Interviewer: The target is an anti-sigma factor antagonist: MDLSVSSTEQGAVTVVHVAGEIDVYTAPLLREVLDKQVAAGRTSLVVDLEKVTFMDSTGLGVLVGRLKLVRGQNGALRIVSAQERILKVFKITGLDKVFHIYPTVDEAVEASDSNSV

The starting minibinder is: GLEELAFELFRLFVELFRYQDDGDEENMERTLEQINRLHRRMVRAMGLKNAEELLEFVAERAREMVETGDEDESYYRDPIRAFLERIFRRQ

The predicted pose of the binder on its target:
Amino acid sequence: MDLSVSSTEQGAVTVVHVAGEIDVYTAPLLREVLDKQVAAGRTSLVVDLEKVTFMDSTGLGVLVGRLKLVRGQNGALRIVSAQERILKVFKITGLDKVFHIYPTVDEAVEASDSNSV
Amino acid sequence: GLEELAFELFRLFVELFRYQDDGDEENMERTLEQINRLHRRMVRAMGLKNAEELLEFVAERAREMVETGDEDESYYRDPIRAFLERIFRRQ
């Protein structure tokens, strides 16, 4: 039931690294961290789920709400995951059609640079 | 019962997919929370593995309904009942 969240900046892109479990108890922390990035003017986000070991639909809900938030400020929210278990949660809920999902942080950042308008 | 909970879960996925088509992220977030609560109830009632199989089954049926434009939800009660009966036969 632990979640750790940290961020790094690569040019205009903020990479938010998430590790642990995203569930009803930890989702508020993820929401708070993402909201702080947006409040600080960082609206080009990559959410890195590579070290996430569990995520439920409440966690997905947080990401959807933050996608709406950044889009309202002409930003973007991209997802990094290559874990079959995590990708399955996106697929079952249809959110693989809503989010741009990349297998690596480098690919997500590269996509942000080429689509920097 | 389990049939009604499973049908309710199916209806939540129909709502989710319709909100996705409409780009209604606020209602998507709310619906995803409701799906999680109902899924957790199903895990308690039938165990993790069975609940995960049911979740996948009802989500797929809901996607079929939305993609085909079918407006009669009651049409999906029989497939859901049959799926639950198959799960119980394996016990």

Where do they meet?

Designer: The binder's second helix lies along the target helix carrying Ser57, Gly61, Val64 and Lys68. Its first and third helices meet the region around target Ile92 and Thr93. All structures and outcomes here are computed, not measured, and real binding may differ.

Interviewer: Is a mutant with binder Phe13 to Asp, Phe17 to Gln and Glu29 to Gln expected to keep, gain or lose binding?

Designer: Likely to lose a great deal, and it has no reliable placement. Both first-helix phenylalanines originally cover target Thr93, with Phe13 also reaching Ile92, while Glu29 rests against target Gly61. Making that nonpolar cover polar may be the problem, but the substitutions cannot be separated.

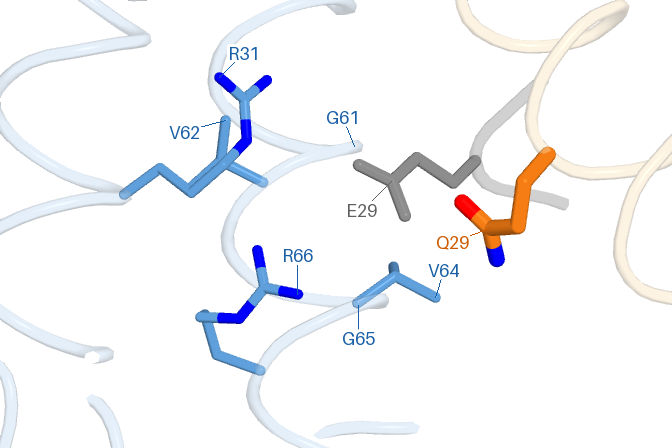
Glu29 to Gln overlaid on the earlier pose, with the old side chain gray, the new one orange, and target residues including Gly61 and Gly65 blue. Throughout, dashed lines are the polar contacts of just the one model drawn; the description keeps to bonds found in a majority of the models.

Interviewer: Characterise the effect of Phe17 to Leu, Glu25 to Asp and Glu29 to Ala.

Designer: Very unfavourable: predicted binding suffers, and the pose is uncertain. In the starting design, Glu25 lies against target Val64 and Lys68 and forms a salt bridge with Arg71. Each substitution shrinks a contacting side chain, so lost reach is a plausible cause.

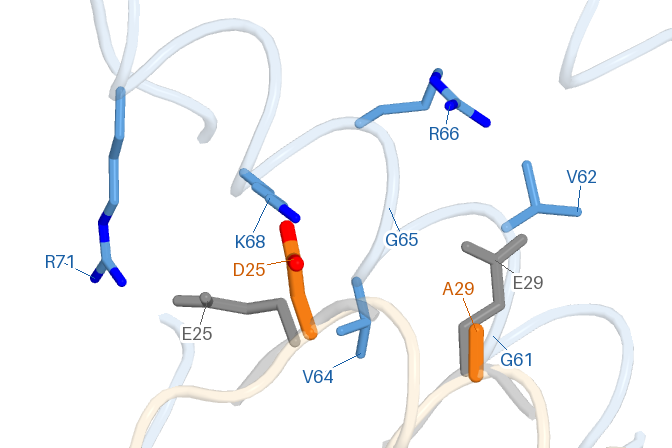
Glu25 to Asp and Glu29 to Ala overlaid on the earlier pose, beside target Gly61, Val64, Lys68 and Arg71.

Interviewer: Does Glu56 to Gln weaken or strengthen the association?

Designer: It is predicted to weaken it. This third-helix residue still touches target Ile92, but its salt bridge with target Lys88 becomes a hydrogen bond. Glutamine is similar in size, which suggests the charge matters.

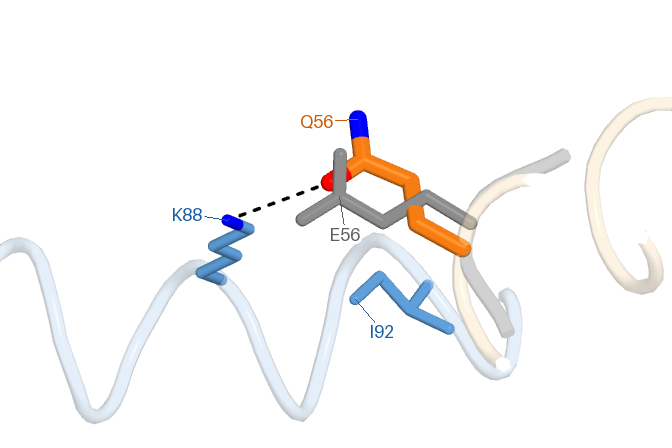
Glu56 to Gln with target Lys88 and Ile92.

Interviewer: What's the outcome of Phe13 to Tyr, Glu26 to Ser and Leu55 to Phe?

Designer: A large reduction in predicted binding. Tyr13 keeps target Ile92 but loses Thr93, Ser26 trades a salt bridge with target Lys68 for a hydrogen bond, and Phe55 loses leucine's hold on target Ile92. Binder Leu32 also leaves target Leu95, so the damage may be cumulative.

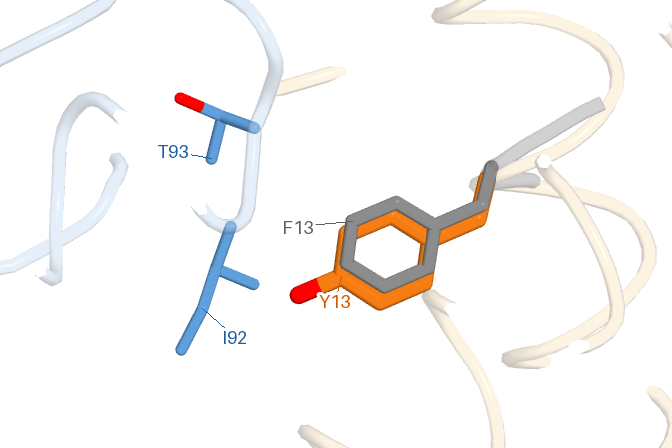
Phe13 to Tyr with target Ile92 and Thr93.

Interviewer: Should Glu25 to Leu, Arg40 to Met and Leu55 to Tyr keep, gain or lose binding?

Designer: A gain is predicted, and this mutant becomes the running best. Leu25 gives up the salt bridge to target Arg71 but adds Leu67 to Val64 and Lys68, a patch whose hydrocarbon surfaces plausibly suit leucine. Met40 loses arginine's glancing contact with target Val24 and Tyr25, and Tyr55 stays on target Ile92. Binder Phe13 and Met28 loosen their contacts, and no single substitution can take the credit.

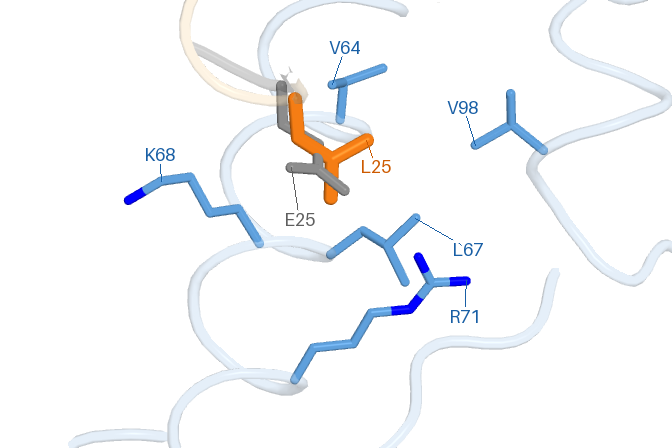
Glu25 to Leu with target Val64, Leu67, Lys68 and Arg71.

Interviewer: How would you characterise Ala59 to Leu on that background?

Designer: Strongly unfavourable in the prediction, with no dependable pose. Ala59, on the third helix, only grazes target Ile92, and there may be no room for leucine.

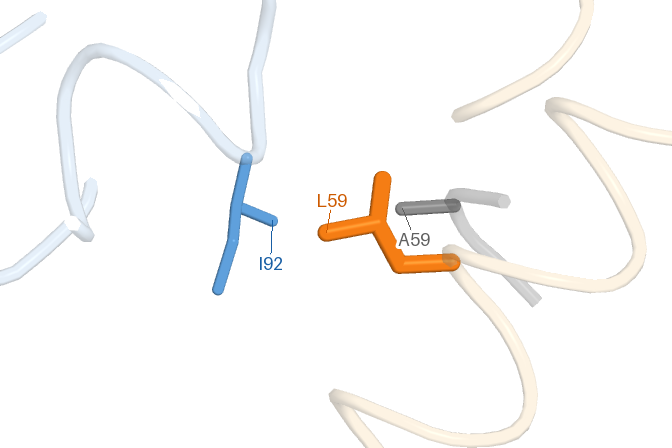
Ala59 to Leu with target Ile92.

Interviewer: Do Phe13 to Val, Leu16 to Gln and Glu26 to Asp weaken or strengthen the association?

Designer: They weaken the modelled association greatly. Val13 loses an already faint contact, and Gln16 merely brushes target Thr93, where leucine sits snugly. Asp26 gains a salt bridge to target Lys68, but binder Leu32 and Asn36 lose contacts. The poorer fit seems to outweigh the new charge pair.

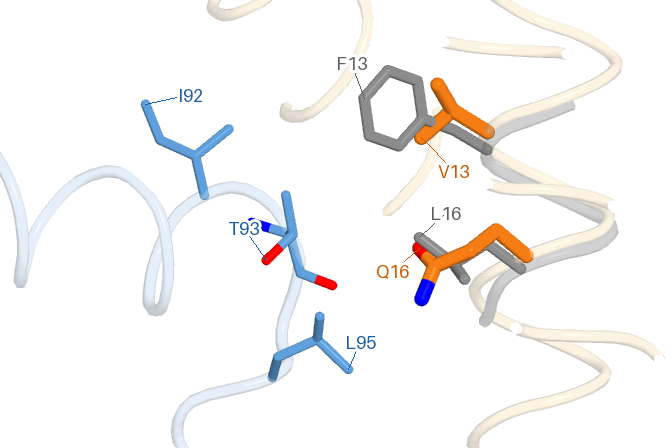
Leu16 to Gln and Phe13 to Val with target Ile92, Thr93 and Leu95.

Interviewer: What comes of Leu25 to Trp, Asn36 to Gln and Glu56 to Ile?

Designer: A steep drop in expected binding. Trp25 extends to target Arg71 and Val98, and Gln36 hydrogen-bonds to target Asp56 and Ser57 but no longer to Thr58. Ile56 forfeits the salt bridge with target Lys88, while binder Gln20 and Glu26 lose contacts. The additions apparently fail to compensate.

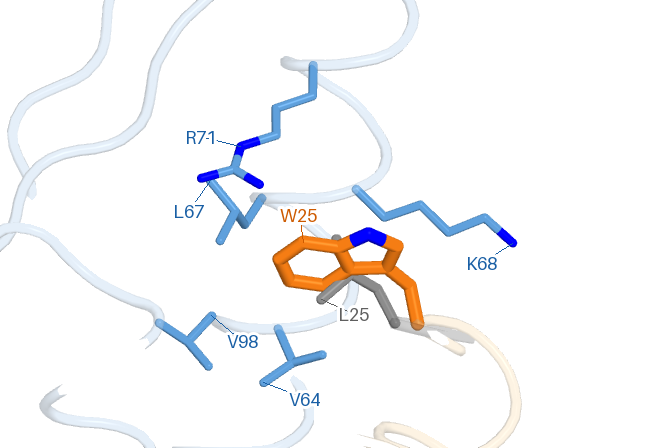
Leu25 to Trp with target Val64, Leu67, Lys68, Arg71 and Val98.

Interviewer: Is Glu33 to Tyr expected to keep, gain or lose binding?

Designer: Expected to gain, so it joins the running best. Glu33, on the second helix, has no stable target contact, whereas tyrosine lies over target Thr58 and Gly61. Glycine leaves the helix backbone exposed, which probably suits a flat ring. The gain comes despite binder Leu32 losing target Thr93.

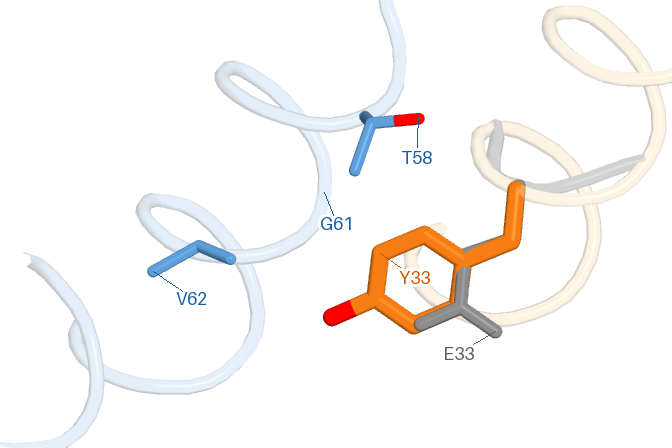
Glu33 to Tyr with target Thr58, Gly61 and Val62.

Interviewer: Characterise Leu16 to His, Gln20 to Met and Arg77 to Leu.

Designer: Unfavourable: computed binding suffers badly. His16 replaces leucine's packing against target Thr93 with a hydrogen bond to its backbone. Met20 stays beside target Gly94 but loses glutamine's bond to that backbone and its contact with target Val98. Binder position 77, on the fourth helix, has no lasting target contact either way.

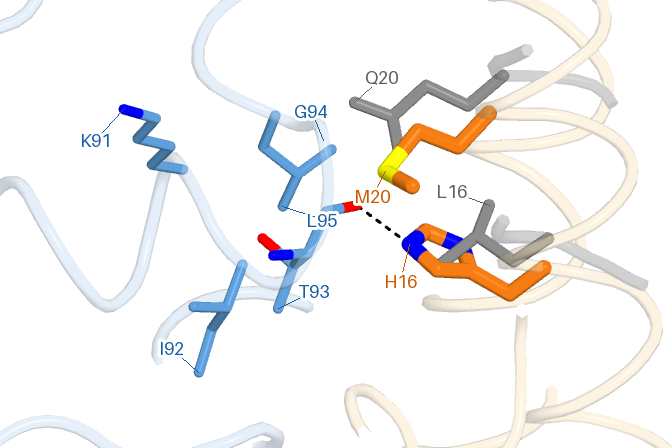
Gln20 to Met and Leu16 to His near target Thr93, Gly94 and Leu95, with the old binder overlaid on the new pose.

Interviewer: Do Leu16 to His and Gln20 to Met, now with Leu48 to Arg, weaken or strengthen the association?

Designer: Neither, by prediction, so the running best stands. His16 again bonds to target Thr93, Met20 now reaches target Val98, and both touch target Leu95. Binder Asn36 and Tyr55 gain hydrogen bonds to target Ser57 as Leu32 loses its own. Arg48 makes no steady contact. The comparison casts suspicion on Arg77 to Leu, though Arg48 might instead be compensating; the contacts cannot settle it.

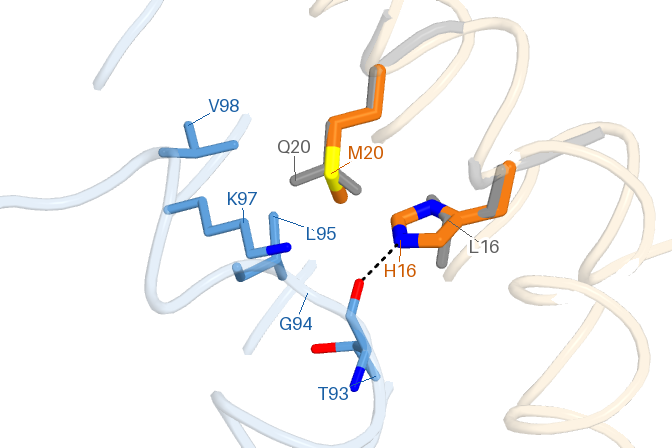
Gln20 to Met and Leu16 to His with target Thr93, Gly94, Leu95 and Val98.

Interviewer: What's the outcome of Gln20 to Thr, Glu26 to Phe and Glu29 to Tyr?

Designer: A large predicted reduction, with no trustworthy placement. Threonine may be too short to bond to target Gly94. The rings may also fit poorly where Glu26 meets target Lys68 and Glu29 meets target Gly61 and Gly65.

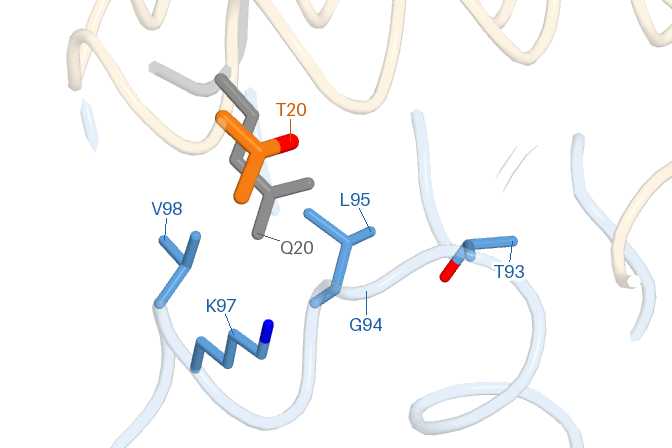
Gln20 to Thr with target Gly94, Leu95 and Val98.

Interviewer: Would Leu16 to Met, Leu25 to Lys and Glu56 to Tyr keep, gain or lose binding?

Designer: A heavy loss is expected, and the pose is unresolved. Lys25 would put positive charge on the nonpolar patch beside target Lys68, and Tyr56 cannot form the salt bridge with target Lys88. Either could hurt, as could Met16 altering the fit at target Thr93.

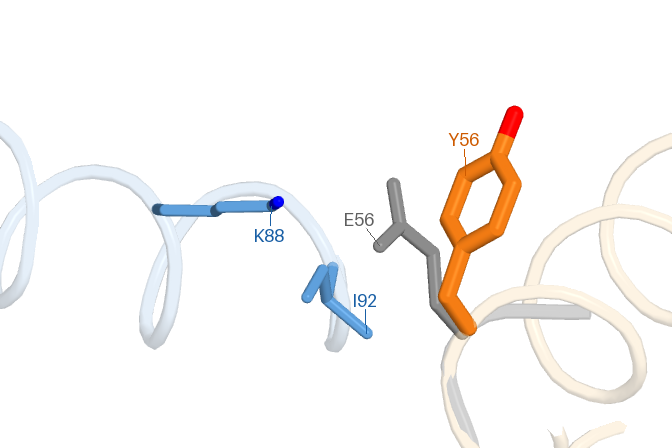
Glu56 to Tyr overlaid on the earlier pose, beside target Lys88 and Ile92.

Interviewer: Characterise Leu25 to Trp, Leu32 to Glu and Tyr55 to Thr.

Designer: Highly unfavourable for modelled binding, and no convincing complex emerges. Leu32 normally nestles among target Ser57, Leu60, Gly61, Val64 and Leu95, where burying a charge is probably costly. The bulkier Trp25 near target Leu67 and smaller Thr55 near target Ile92 may contribute.

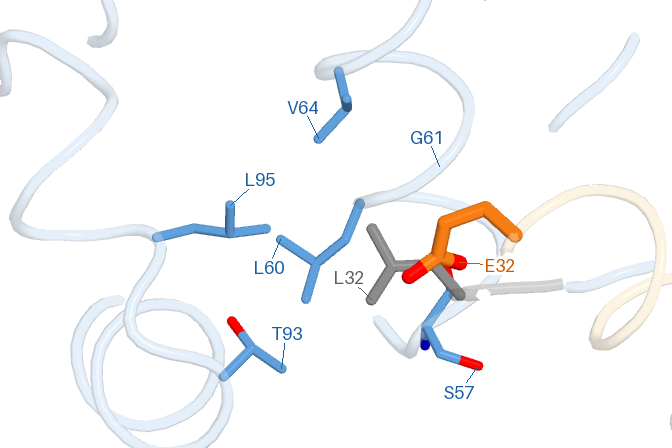
Leu32 to Glu with target Ser57, Leu60, Gly61, Val64 and Leu95.

Interviewer: Does Leu16 to His alone weaken or strengthen the association?

Designer: It is predicted to do neither, and is not kept. Histidine trades packing against target Thr93 for a bond to its backbone, and touches target Leu95 as binder Leu32 lets go of it. The exchange appears even.

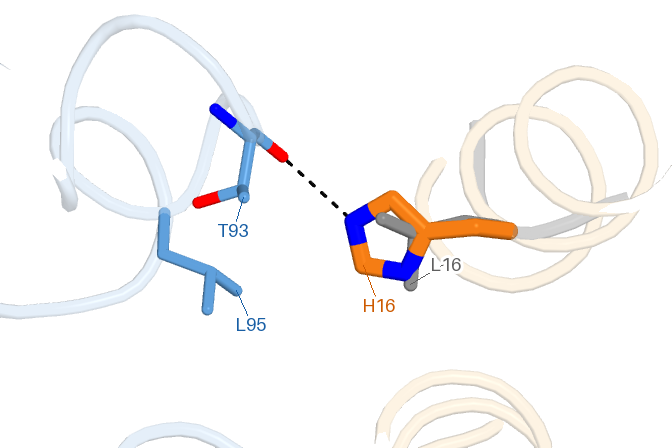
Leu16 to His with target Thr93 and Leu95.

Interviewer: What's the outcome of Arg63 to Met?

Designer: No meaningful shift in computed binding, so arginine stays. Arg63 hydrogen-bonds to the backbone of target Lys91 and Ile92 but sits near the like-charged Lys97. Methionine only skims the target, and binder Leu16 loses target Thr93, while binder Glu67 gains a salt bridge to target Lys97. Better charge matching may offset the losses.

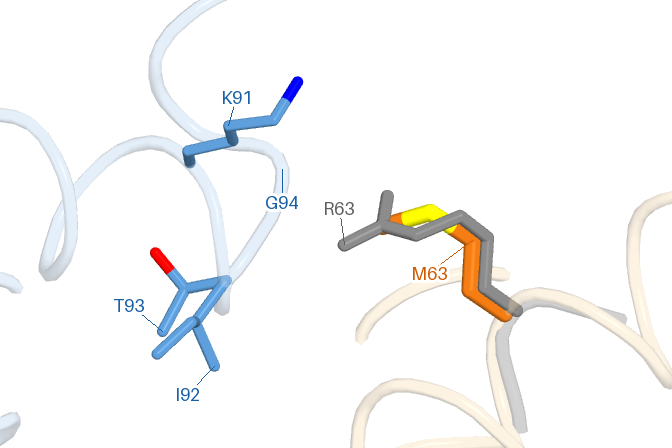
Arg63 to Met with target Lys91, Ile92, Thr93 and Gly94.

Interviewer: Which design is best overall?

Designer: The one carrying Glu25 to Leu, Glu33 to Tyr, Arg40 to Met and Leu55 to Tyr. It has a confidently modelled interface and is predicted to bind far better than the start: GLEELAFELFRLFVELFRYQDDGDLENMERTLYQINRLHMRMVRAMGLKNAEELYEFVAERAREMVETGDEDESYYRDPIRAFLERIFRRQ

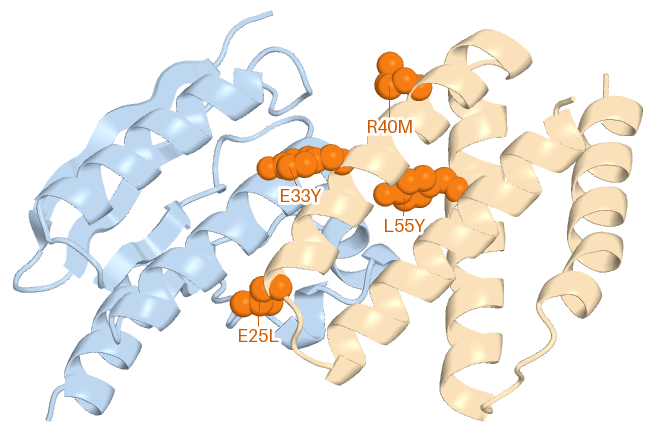
The whole final complex, with the target pale blue, the binder pale orange and the substituted side chains as orange spheres.

Interviewer: What does this target want from a binder?

Designer: The predictions favour a second helix with nonpolar Leu25 and Leu32 around target Val64, a ring at position 33 over target Thr58 and Gly61, and polar Asn36 bonding to target Asp56, Ser57 and Thr58. On the first helix, Leu16 and Phe17 cover target Thr93 and Gln20 bonds to target Gly94. On the third, Tyr55 meets target Ile92, and position 56 prefers a negative charge facing target Lys88. Binder positions 16 and 63 tolerate histidine and methionine respectively.

They argue against neutralising Glu56 or putting a bulky residue at Ala59. Less certainly, since these substitutions come in groups, they disfavour charge at binder position 32, lysine at 25, and smaller or more polar replacements for Phe13 and Phe17.